Researcher: The target is the division/cell wall cluster transcriptional repressor MraZ, from an unclassified Spiroplasma.

Target sequence: MGYNMLLGQFKHSLDDKGRIIVPTRFRSKLGEQVVISKGFDGCLVLRAYDVFIKWQEQILLSSEGLKDSRILQRQIFANSLELNIDKVGRINLPANLLILANIKKEVMIIGLANKIEIWDIKAWENYLVNAENNLEQSAQNLIMNIEEKN

Starting minibinder sequence: SELAEAQAIDEALEATIHKLFKIYDAVDALEKKLKASGKYPGIVKDLEAIEDALQKIIHKLMDIHDDVNERITALQNQ

Modelled complex:
């Protein structure tokens, strides 16, 4: 198994202080300093610090004169926080982010190559039901776009 | 089923790791309190050694937990 990419899914539970385990598969790639932010689909997103810096630079290239650019910047930066992974491999999720992501107790932690998503377990299950239907259509649309270019 | 067995092992590992977190946190809190007092340097050293041992045990269980989750994913994709 290659450890150069963040892959797979791992189920964990919050403890009584709002901390979750960071899977060991992900910790060497993430480093000790990470950034948590609000995701687009009602999840939280965890990035290595240097990965977040590159990503935020792309967002900051958007014109502040555009309303959608300002909305995006507020949602991302106001809800981003630097965290450290502790000596036993946990991160402490702030209560406001748990509320934003509707995280109750159990989570699914998803590796997405250069980032991690953290989902409430029921929200993830609901996403999978809807995503199966959408995946077939999205794959068909992608195939049609490839065929049109050729 | 093998999937049901793996899921039960996953739940047991999660519960076990959380119990060890509570022990680790209690030992760490005691070590910090005694260290701040300055009165018990021998005990502080022993508690630090216990914390190091607990960290190693916890990390090994997390490695096993990751392997079980990867096995669950593989069984779900069959």
């Amino acid at each position: 198994m290659g450890y150069n990419m963040l892959l797979g899914q791992f189920k964990h539970s919050l403890d009584d202080k709002g901390r979750i385990i960071v899977p060991t598969r992900f910790r060497s790639k993430l480093g000790e300093q990470v950034v948590i932010s609000k995701g687009f689909d009602g999840c939280l997103v965890l990035r290595a610090y240097d990965v977040f810096i590159k990503w935020q630079e792309q967002i900051l290239l958007s014109s502040e004169g555009l309303k959608d650019s300002r909305i995006l910047q507020r949602q991302i930066f106001a809800n981003s926080l630097e965290l450290n992974i502790d000596k036993v491999g946990r991160i402490n999720l702030p209560a406001n982010l748990l509320i934003l992501a509707n995280i109750k107790k159990e989570v699914m932690i998803i590796g997405l190559a250069n980032k991690i998503e953290i989902w409430d377990i029921k929200a993830w299950e609901n996403y999978l039901v809807n995503a199966e239907n959408n995946l077939e259509q999205s794959a068909q649309n992608l195939i049609m776009n490839i065929e049109e270019k050729n | 089923s093998e999937l049901a067995e793996a899921q039960a092992i996953d739940e047991a590992l999660e519960a076990t790791i959380h119990k060890l977190f509570k022990i680790y946190d209690a030992v760490d809190a005691l070590e910090k309190k005694l260290k701040a007092s300055g009165k018990y340097p021998g005990i502080v050293k022993d508690l630090e050694a216990i914390e190091d041992a607990l960290q190693k045990i916890i990390h090994k269980l997390m490695d096993i937990h990751d392997d079980v989750n990867e096995r669950i994913t593989a069984l779900q994709n069959q």

Modeller: All the structures and outcomes we discuss are computed predictions rather than measurements, so real binding may differ.

Researcher: What does the binder mutation D63S do in the first trial?

Modeller: It scores about level with the starting design, which remains the running best. Asp63, on the binder's second helix, hydrogen bonds to target Thr24, whereas serine only grazes it. Binder Asp66 and Asp67 also lose their salt bridges to target Arg25, apparently at little cost.

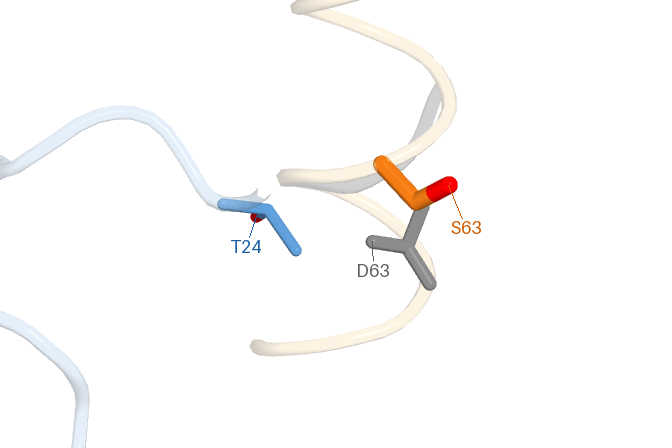
D63S beside target Thr24, with the old side chain in gray, the new one in orange and the target in blue. These views use one predicted model apiece and draw its polar contacts as dashes; the description keeps to bonds found in a majority of the models.

Researcher: What about E14N+I17P+D25K+E70M?

Modeller: That is a far poorer predicted binder, and it cannot be placed reliably on the target. In the running best, Glu14 hydrogen bonds to target His12 and Ser13, Asp25 pairs with target Arg19 and Arg90, and Glu70 with target Arg25. Lysine at 25 would face like charges, and proline in place of the lightly touching Ile17 could distort the first helix. Both are plausible causes, but neither is isolated.

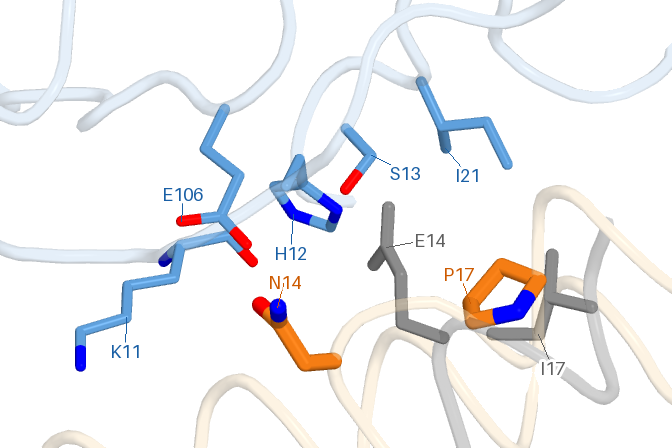
E14N+I17P with target Lys11, His12, Ser13 and Ile21.

Researcher: How does D10E fare?

Modeller: It is predicted to strengthen binding and becomes the running best. Asp10, on the binder's first helix, hardly reaches target Lys11. Glutamate carries the same charge one methylene further out and forms a salt bridge with that lysine, so the extra reach probably explains the gain.

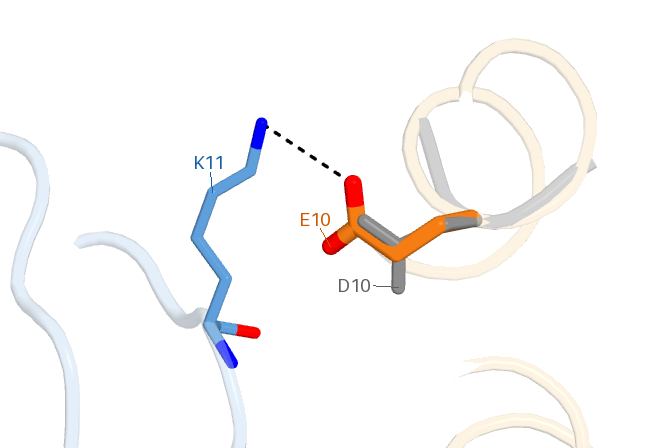
D10E beside target Lys11.

Researcher: With Glu10 in the binder, what does H18W do?

Modeller: Predicted binding is about the same, so it is not kept. Binder His18 hydrogen bonds to the backbone of target Ser13 and rests against Asp15. Tryptophan gives up that bond but spreads its larger ring across target Asp15, Arg19, Ile21 and Arg90. Meanwhile, binder Ile58 and His59 lose their packing against target Val88, so gains and losses may cancel.

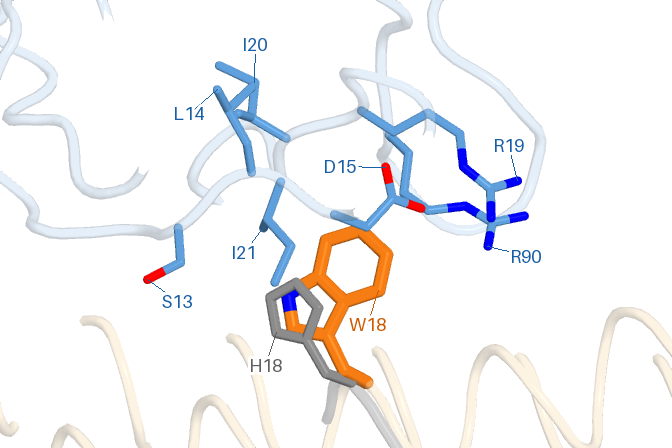
H18W among target Ser13, Asp15, Arg19, Ile21 and Arg90.

Researcher: And E11M?

Modeller: It scores alongside the running best, which stands. Binder Glu11 forms a salt bridge with target Lys11, which the uncharged methionine only brushes. The neighbouring binder Glu10 may be enough to satisfy that lysine.

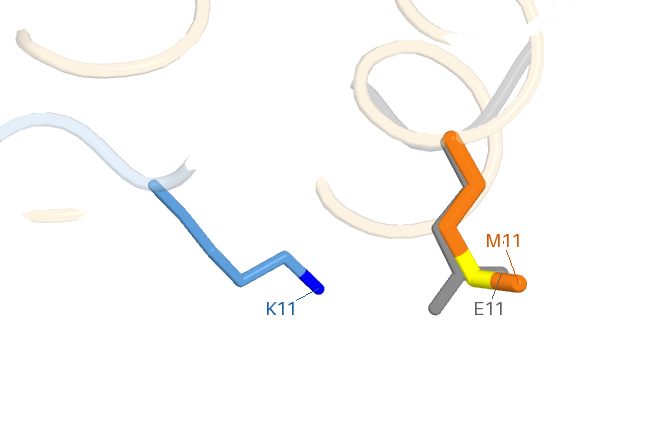
E11M beside target Lys11.

Researcher: What happens with F21L?

Modeller: This scores above the running best and is carried forward. Like phenylalanine, leucine at this first-helix position nestles against target Ile21, Val88 and Arg90. The differences lie elsewhere: binder Glu14 and His18 gain hydrogen bonds to target Ser13, and binder His59 trades its bond to the backbone of target Lys87 for contact with Thr24. Binder Ile58 loses its packing against target Val88. The smaller side chain may let the helices settle more comfortably.

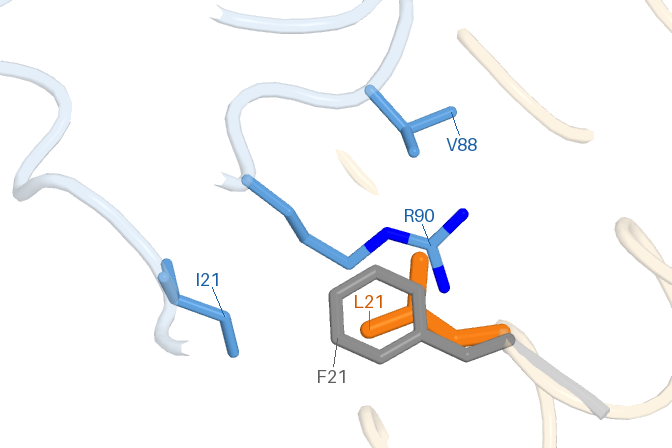
F21L with target Ile21, Val88 and Arg90.

Researcher: From there, how does E14R+L21D+Y24V+N69I compare?

Modeller: It scores far below the running best, with no dependable bound arrangement. The mutations replace binder Glu14, which hydrogen bonds to target His12 and Ser13, and binder Asn69, which bonds to the backbone of target Lys11. They also put a charge where binder Leu21 covers target Ile21 and Val88, and shorten binder Tyr24 beside that valine. Burying aspartate against nonpolar groups is usually costly, though any of these changes could contribute.

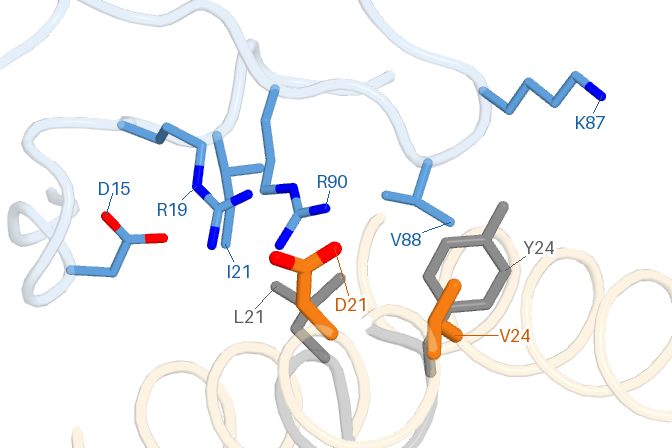
L21D+Y24V laid onto the earlier design's pose, near target Arg19, Ile21, Val88 and Arg90.

Researcher: What does E10L+Q55L+H59R+D66Y give?

Modeller: It is predicted to weaken binding greatly and is dropped. Binder Leu55 gains packing against target Lys87 and Val88, but binder Leu10 cannot form the salt bridge to target Lys11, and binder Arg59 brings positive charge close to target Arg27. At binder position 66, tyrosine still lies against target Phe10, Pro23 and Arg25, yet loses aspartate's hydrogen bonds to Thr24 and Arg25 and its salt bridge. Together, the repulsion and lost polar contacts probably outweigh the added packing.

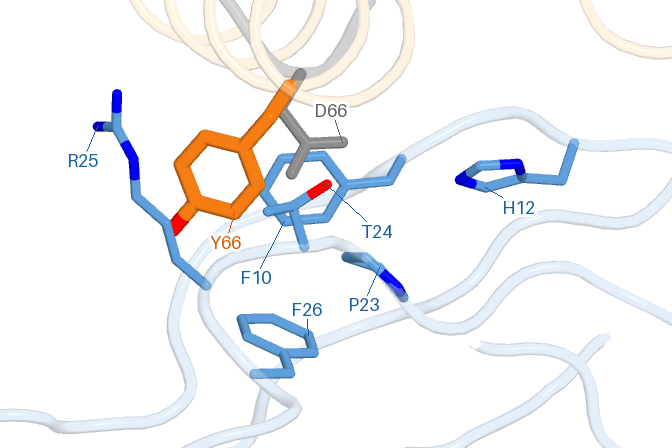
D66Y with target Phe10, Pro23, Thr24 and Arg25.

Researcher: What about H65F alone?

Modeller: The result is a much poorer predicted binder, so histidine stays. Either ring at this second-helix position rests against target His12. Elsewhere, binder Glu10 loses its salt bridge to target Lys11 and binder His18 its bond to the backbone of target Ser13, while binder His59 gains contacts with target Lys87 and Val88. That suggests a shift in how the binder sits, but the local contacts don't explain so large a drop.

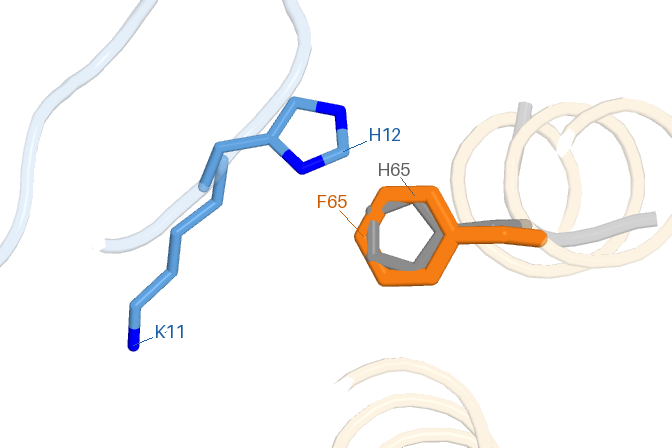
H65F beside target Lys11 and His12.

Researcher: How does D63S do on the present running best?

Modeller: Again it makes little difference to predicted binding, and it is not adopted. Here binder Asp63 has a salt bridge to target Arg25 as well as its hydrogen bond to Thr24. Serine keeps only a faint contact with that threonine, suggesting that these interactions are dispensable.

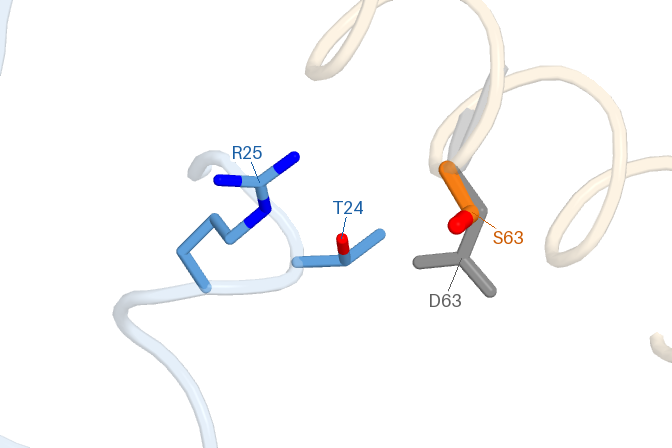
D63S with target Thr24 and Arg25.

Researcher: And N69W?

Modeller: It is neither a better nor a poorer predicted binder, so asparagine remains. Binder Asn69 touches target Phe10 and hydrogen bonds to the backbone of Lys11. Tryptophan exchanges that bond for broader contact with target Phe10, Lys11 and Met108, while binder Glu10 loses its salt bridge. The extra surface may simply offset the polar losses.

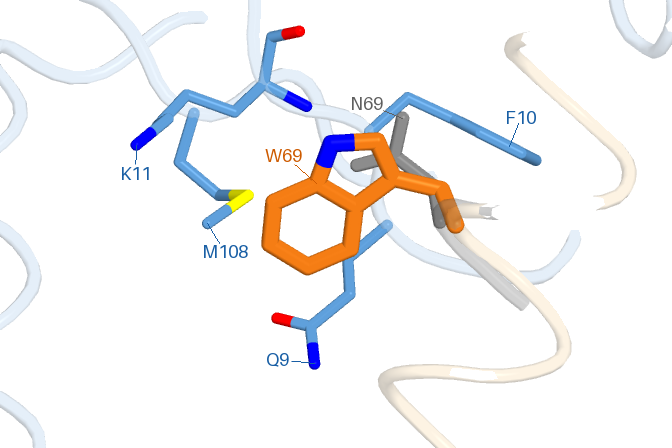
N69W among target Gln9, Phe10, Lys11 and Met108.

Researcher: What comes of H65L+D66E+N69Y+E70M, all on the second helix?

Modeller: That combination scores far below the running best and is set aside. Binder Glu66 keeps the bonds that aspartate makes, but Leu65 has little contact with target His12. Binder Tyr69 loses the hydrogen bond to the backbone of target Lys11, and binder Met70 loses the salt bridge to target Arg25. On the first helix, Glu10 also parts from target Lys11. The losses may add up, and no single mutation can be blamed.

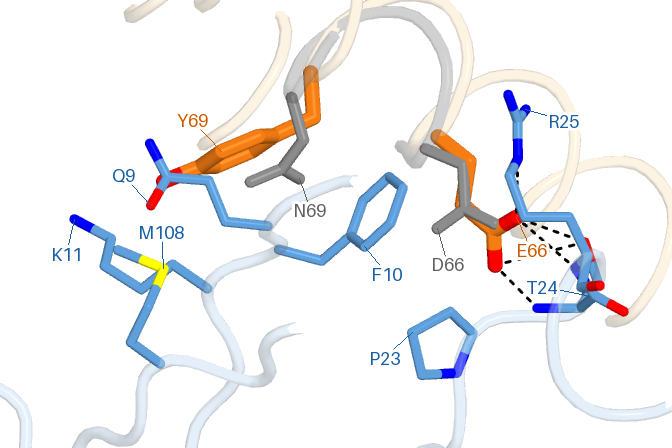
D66E+N69Y with target Phe10, Lys11, Pro23, Thr24 and Arg25.

Researcher: What does D66Q do by itself?

Modeller: It is predicted to weaken binding sharply, so aspartate stays. Glutamine still hydrogen bonds to the backbone of target Thr24 and Arg25, but loses the bond to the Thr24 side chain, the salt bridge to Arg25 and the packing against Pro23. Binder Asp67 loses its salt bridge too. A short, negatively charged side chain seems to suit this spot, where backbone amides, a hydroxyl and an arginine gather at the start of a target helix.

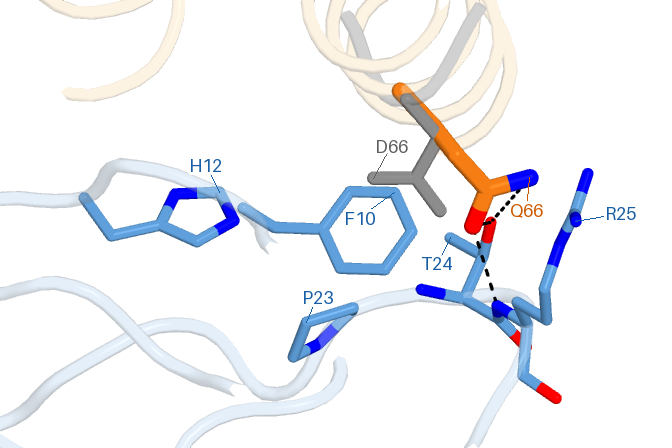
D66Q with target Phe10, Pro23, Thr24 and Arg25.

Researcher: How about I17S?

Modeller: Predicted binding hardly moves, and the running best is unchanged. Isoleucine and serine at this first-helix position both only skim target Ile21, so there is probably little packing to lose.

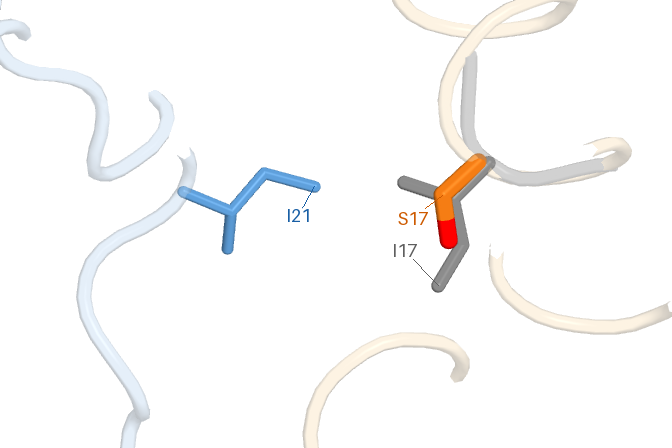
I17S beside target Ile21.

Researcher: And H18Q?

Modeller: This also scores about even and is not kept. Binder His18 hydrogen bonds to the backbone and side chain of target Ser13, whereas glutamine makes only glancing contact with target Ser13, Asp15 and Ile21. Binder Glu14 loses its bond to the serine side chain as well. These particular hydrogen bonds appear to contribute little.

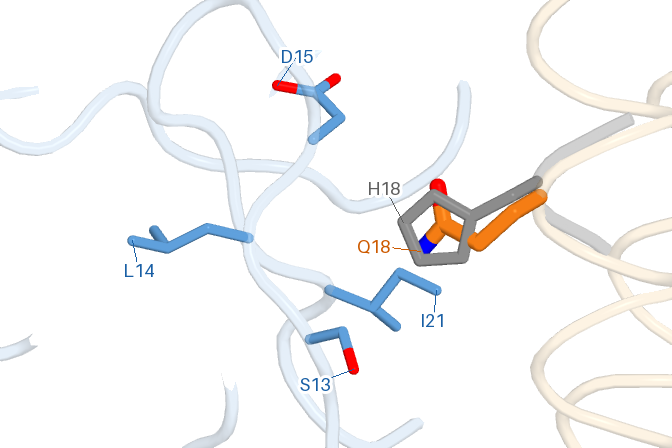
H18Q near target Ser13, Asp15 and Ile21.

Researcher: What is the outcome of H18W+M62A+D63S+Q76K?

Modeller: It is a better predicted binder and becomes the running best. Binder Trp18 again trades hydrogen bonding for a broad contact with target Asp15, Arg19, Ile21 and Arg90. On the second helix, Ala62 gives up methionine's contact with target Ile21, Ser63 loses aspartate's bonds to target Thr24 and Arg25, and Lys76 has no lasting contact where glutamine grazed target Gln9. Elsewhere, binder Glu11 pairs with target Lys11, binder Ile17 closes onto target Ile21, and binder Gln55 meets target Val88.

H18W and D63S each changed little alone. Smaller side chains on the second helix may let the tryptophan and the first helix sit closer, but the credit cannot be divided.

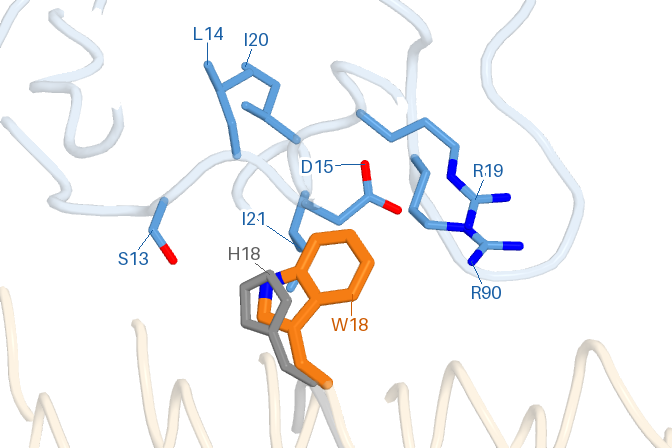
H18W with target Ser13, Asp15, Arg19, Ile21 and Arg90.

Researcher: On that design, what does Y24A do?

Modeller: It scores below the running best, so tyrosine is retained. Tyr24, on the binder's first helix, leans against target Val88, while alanine makes no consistent contact with the target. Uncovering that nonpolar side chain is the likely cost.

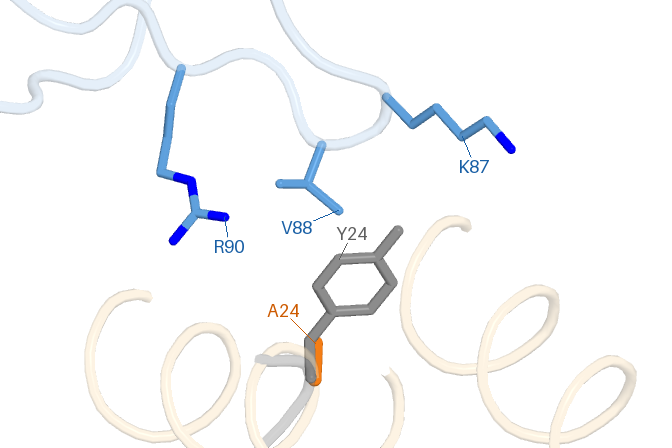
Y24A near target Lys87, Val88 and Arg90.

Researcher: What about L21F, which restores the starting residue?

Modeller: The reversal is predicted to weaken binding, and leucine stays. Phenylalanine contacts the same target Ile21, Val88 and Arg90, and binder Ile58 regains its contact with that valine. However, binder Ile17 and Trp18 lose their packing against target Ile21, and the tryptophan also leaves target Arg19. The bulkier ring may hold its neighbours away from the surface, which fits leucine's advantage in the earlier trial.

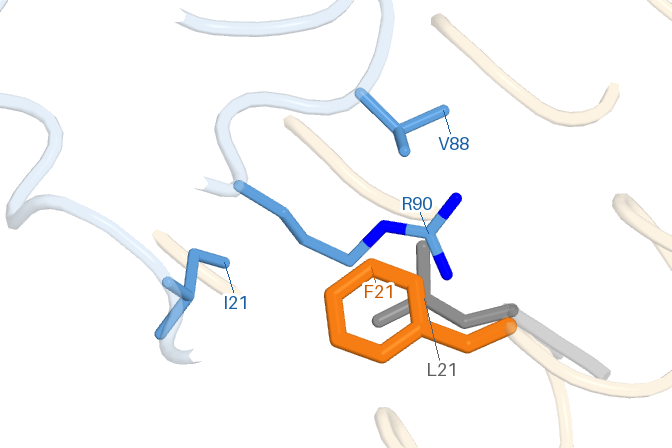
L21F with target Ile21, Val88 and Arg90.

Researcher: Which design is best overall?

Modeller: The one carrying D10E+H18W+F21L+M62A+D63S+Q76K. It scores far above the starting design, and its interface is predicted with confidence.

Final sequence: SELAEAQAIEEALEATIWKLLKIYDAVDALEKKLKASGKYPGIVKDLEAIEDALQKIIHKLASIHDDVNERITALKNQ

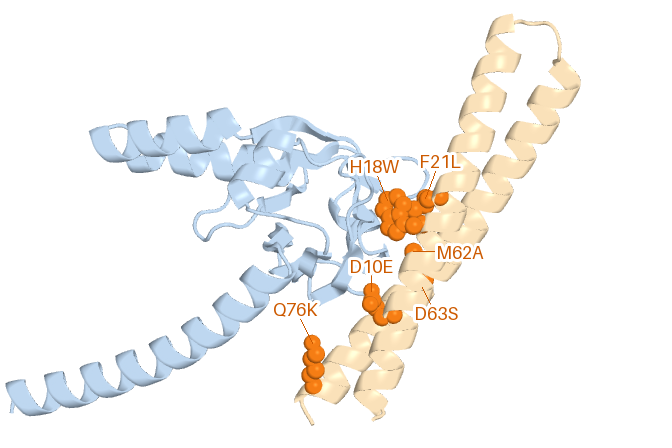
The whole final complex, with the target in pale blue, the binder in pale orange and the side chains that differ from the start as orange spheres.

Researcher: So what does this target want from a binder?

Modeller: The predictions favor nonpolar cover over target Ile21 and Val88, with acidic side chains facing the surrounding basic residues. On the binder's first helix, that means leucine rather than phenylalanine at 21, a large side chain such as tyrosine at 24, and glutamate at 10 to reach target Lys11. Binder Trp18 extends the cover, though its gain appears only together with Ala62, Ser63 and Lys76. The best design also keeps Glu14 against target His12 and Ser13, and Asp25 against target Arg19 and Arg90, although neither is tested alone.

On the second helix, the predictions most strongly favor Asp66, bonded to target Thr24 and the Arg25 backbone, and His65 beside target His12. Binder Asp67 and Glu70 supply salt bridges to target Arg25. Binder positions 11, 17, 18, 63 and 69 tolerate the single mutations tried.

The clearest things to avoid are glutamine at 66, phenylalanine at 65 or 21, and alanine at 24. The combined mutations also suggest, less directly, avoiding proline within the first helix, charge on the nonpolar patch, and positive side chains facing the target's arginines.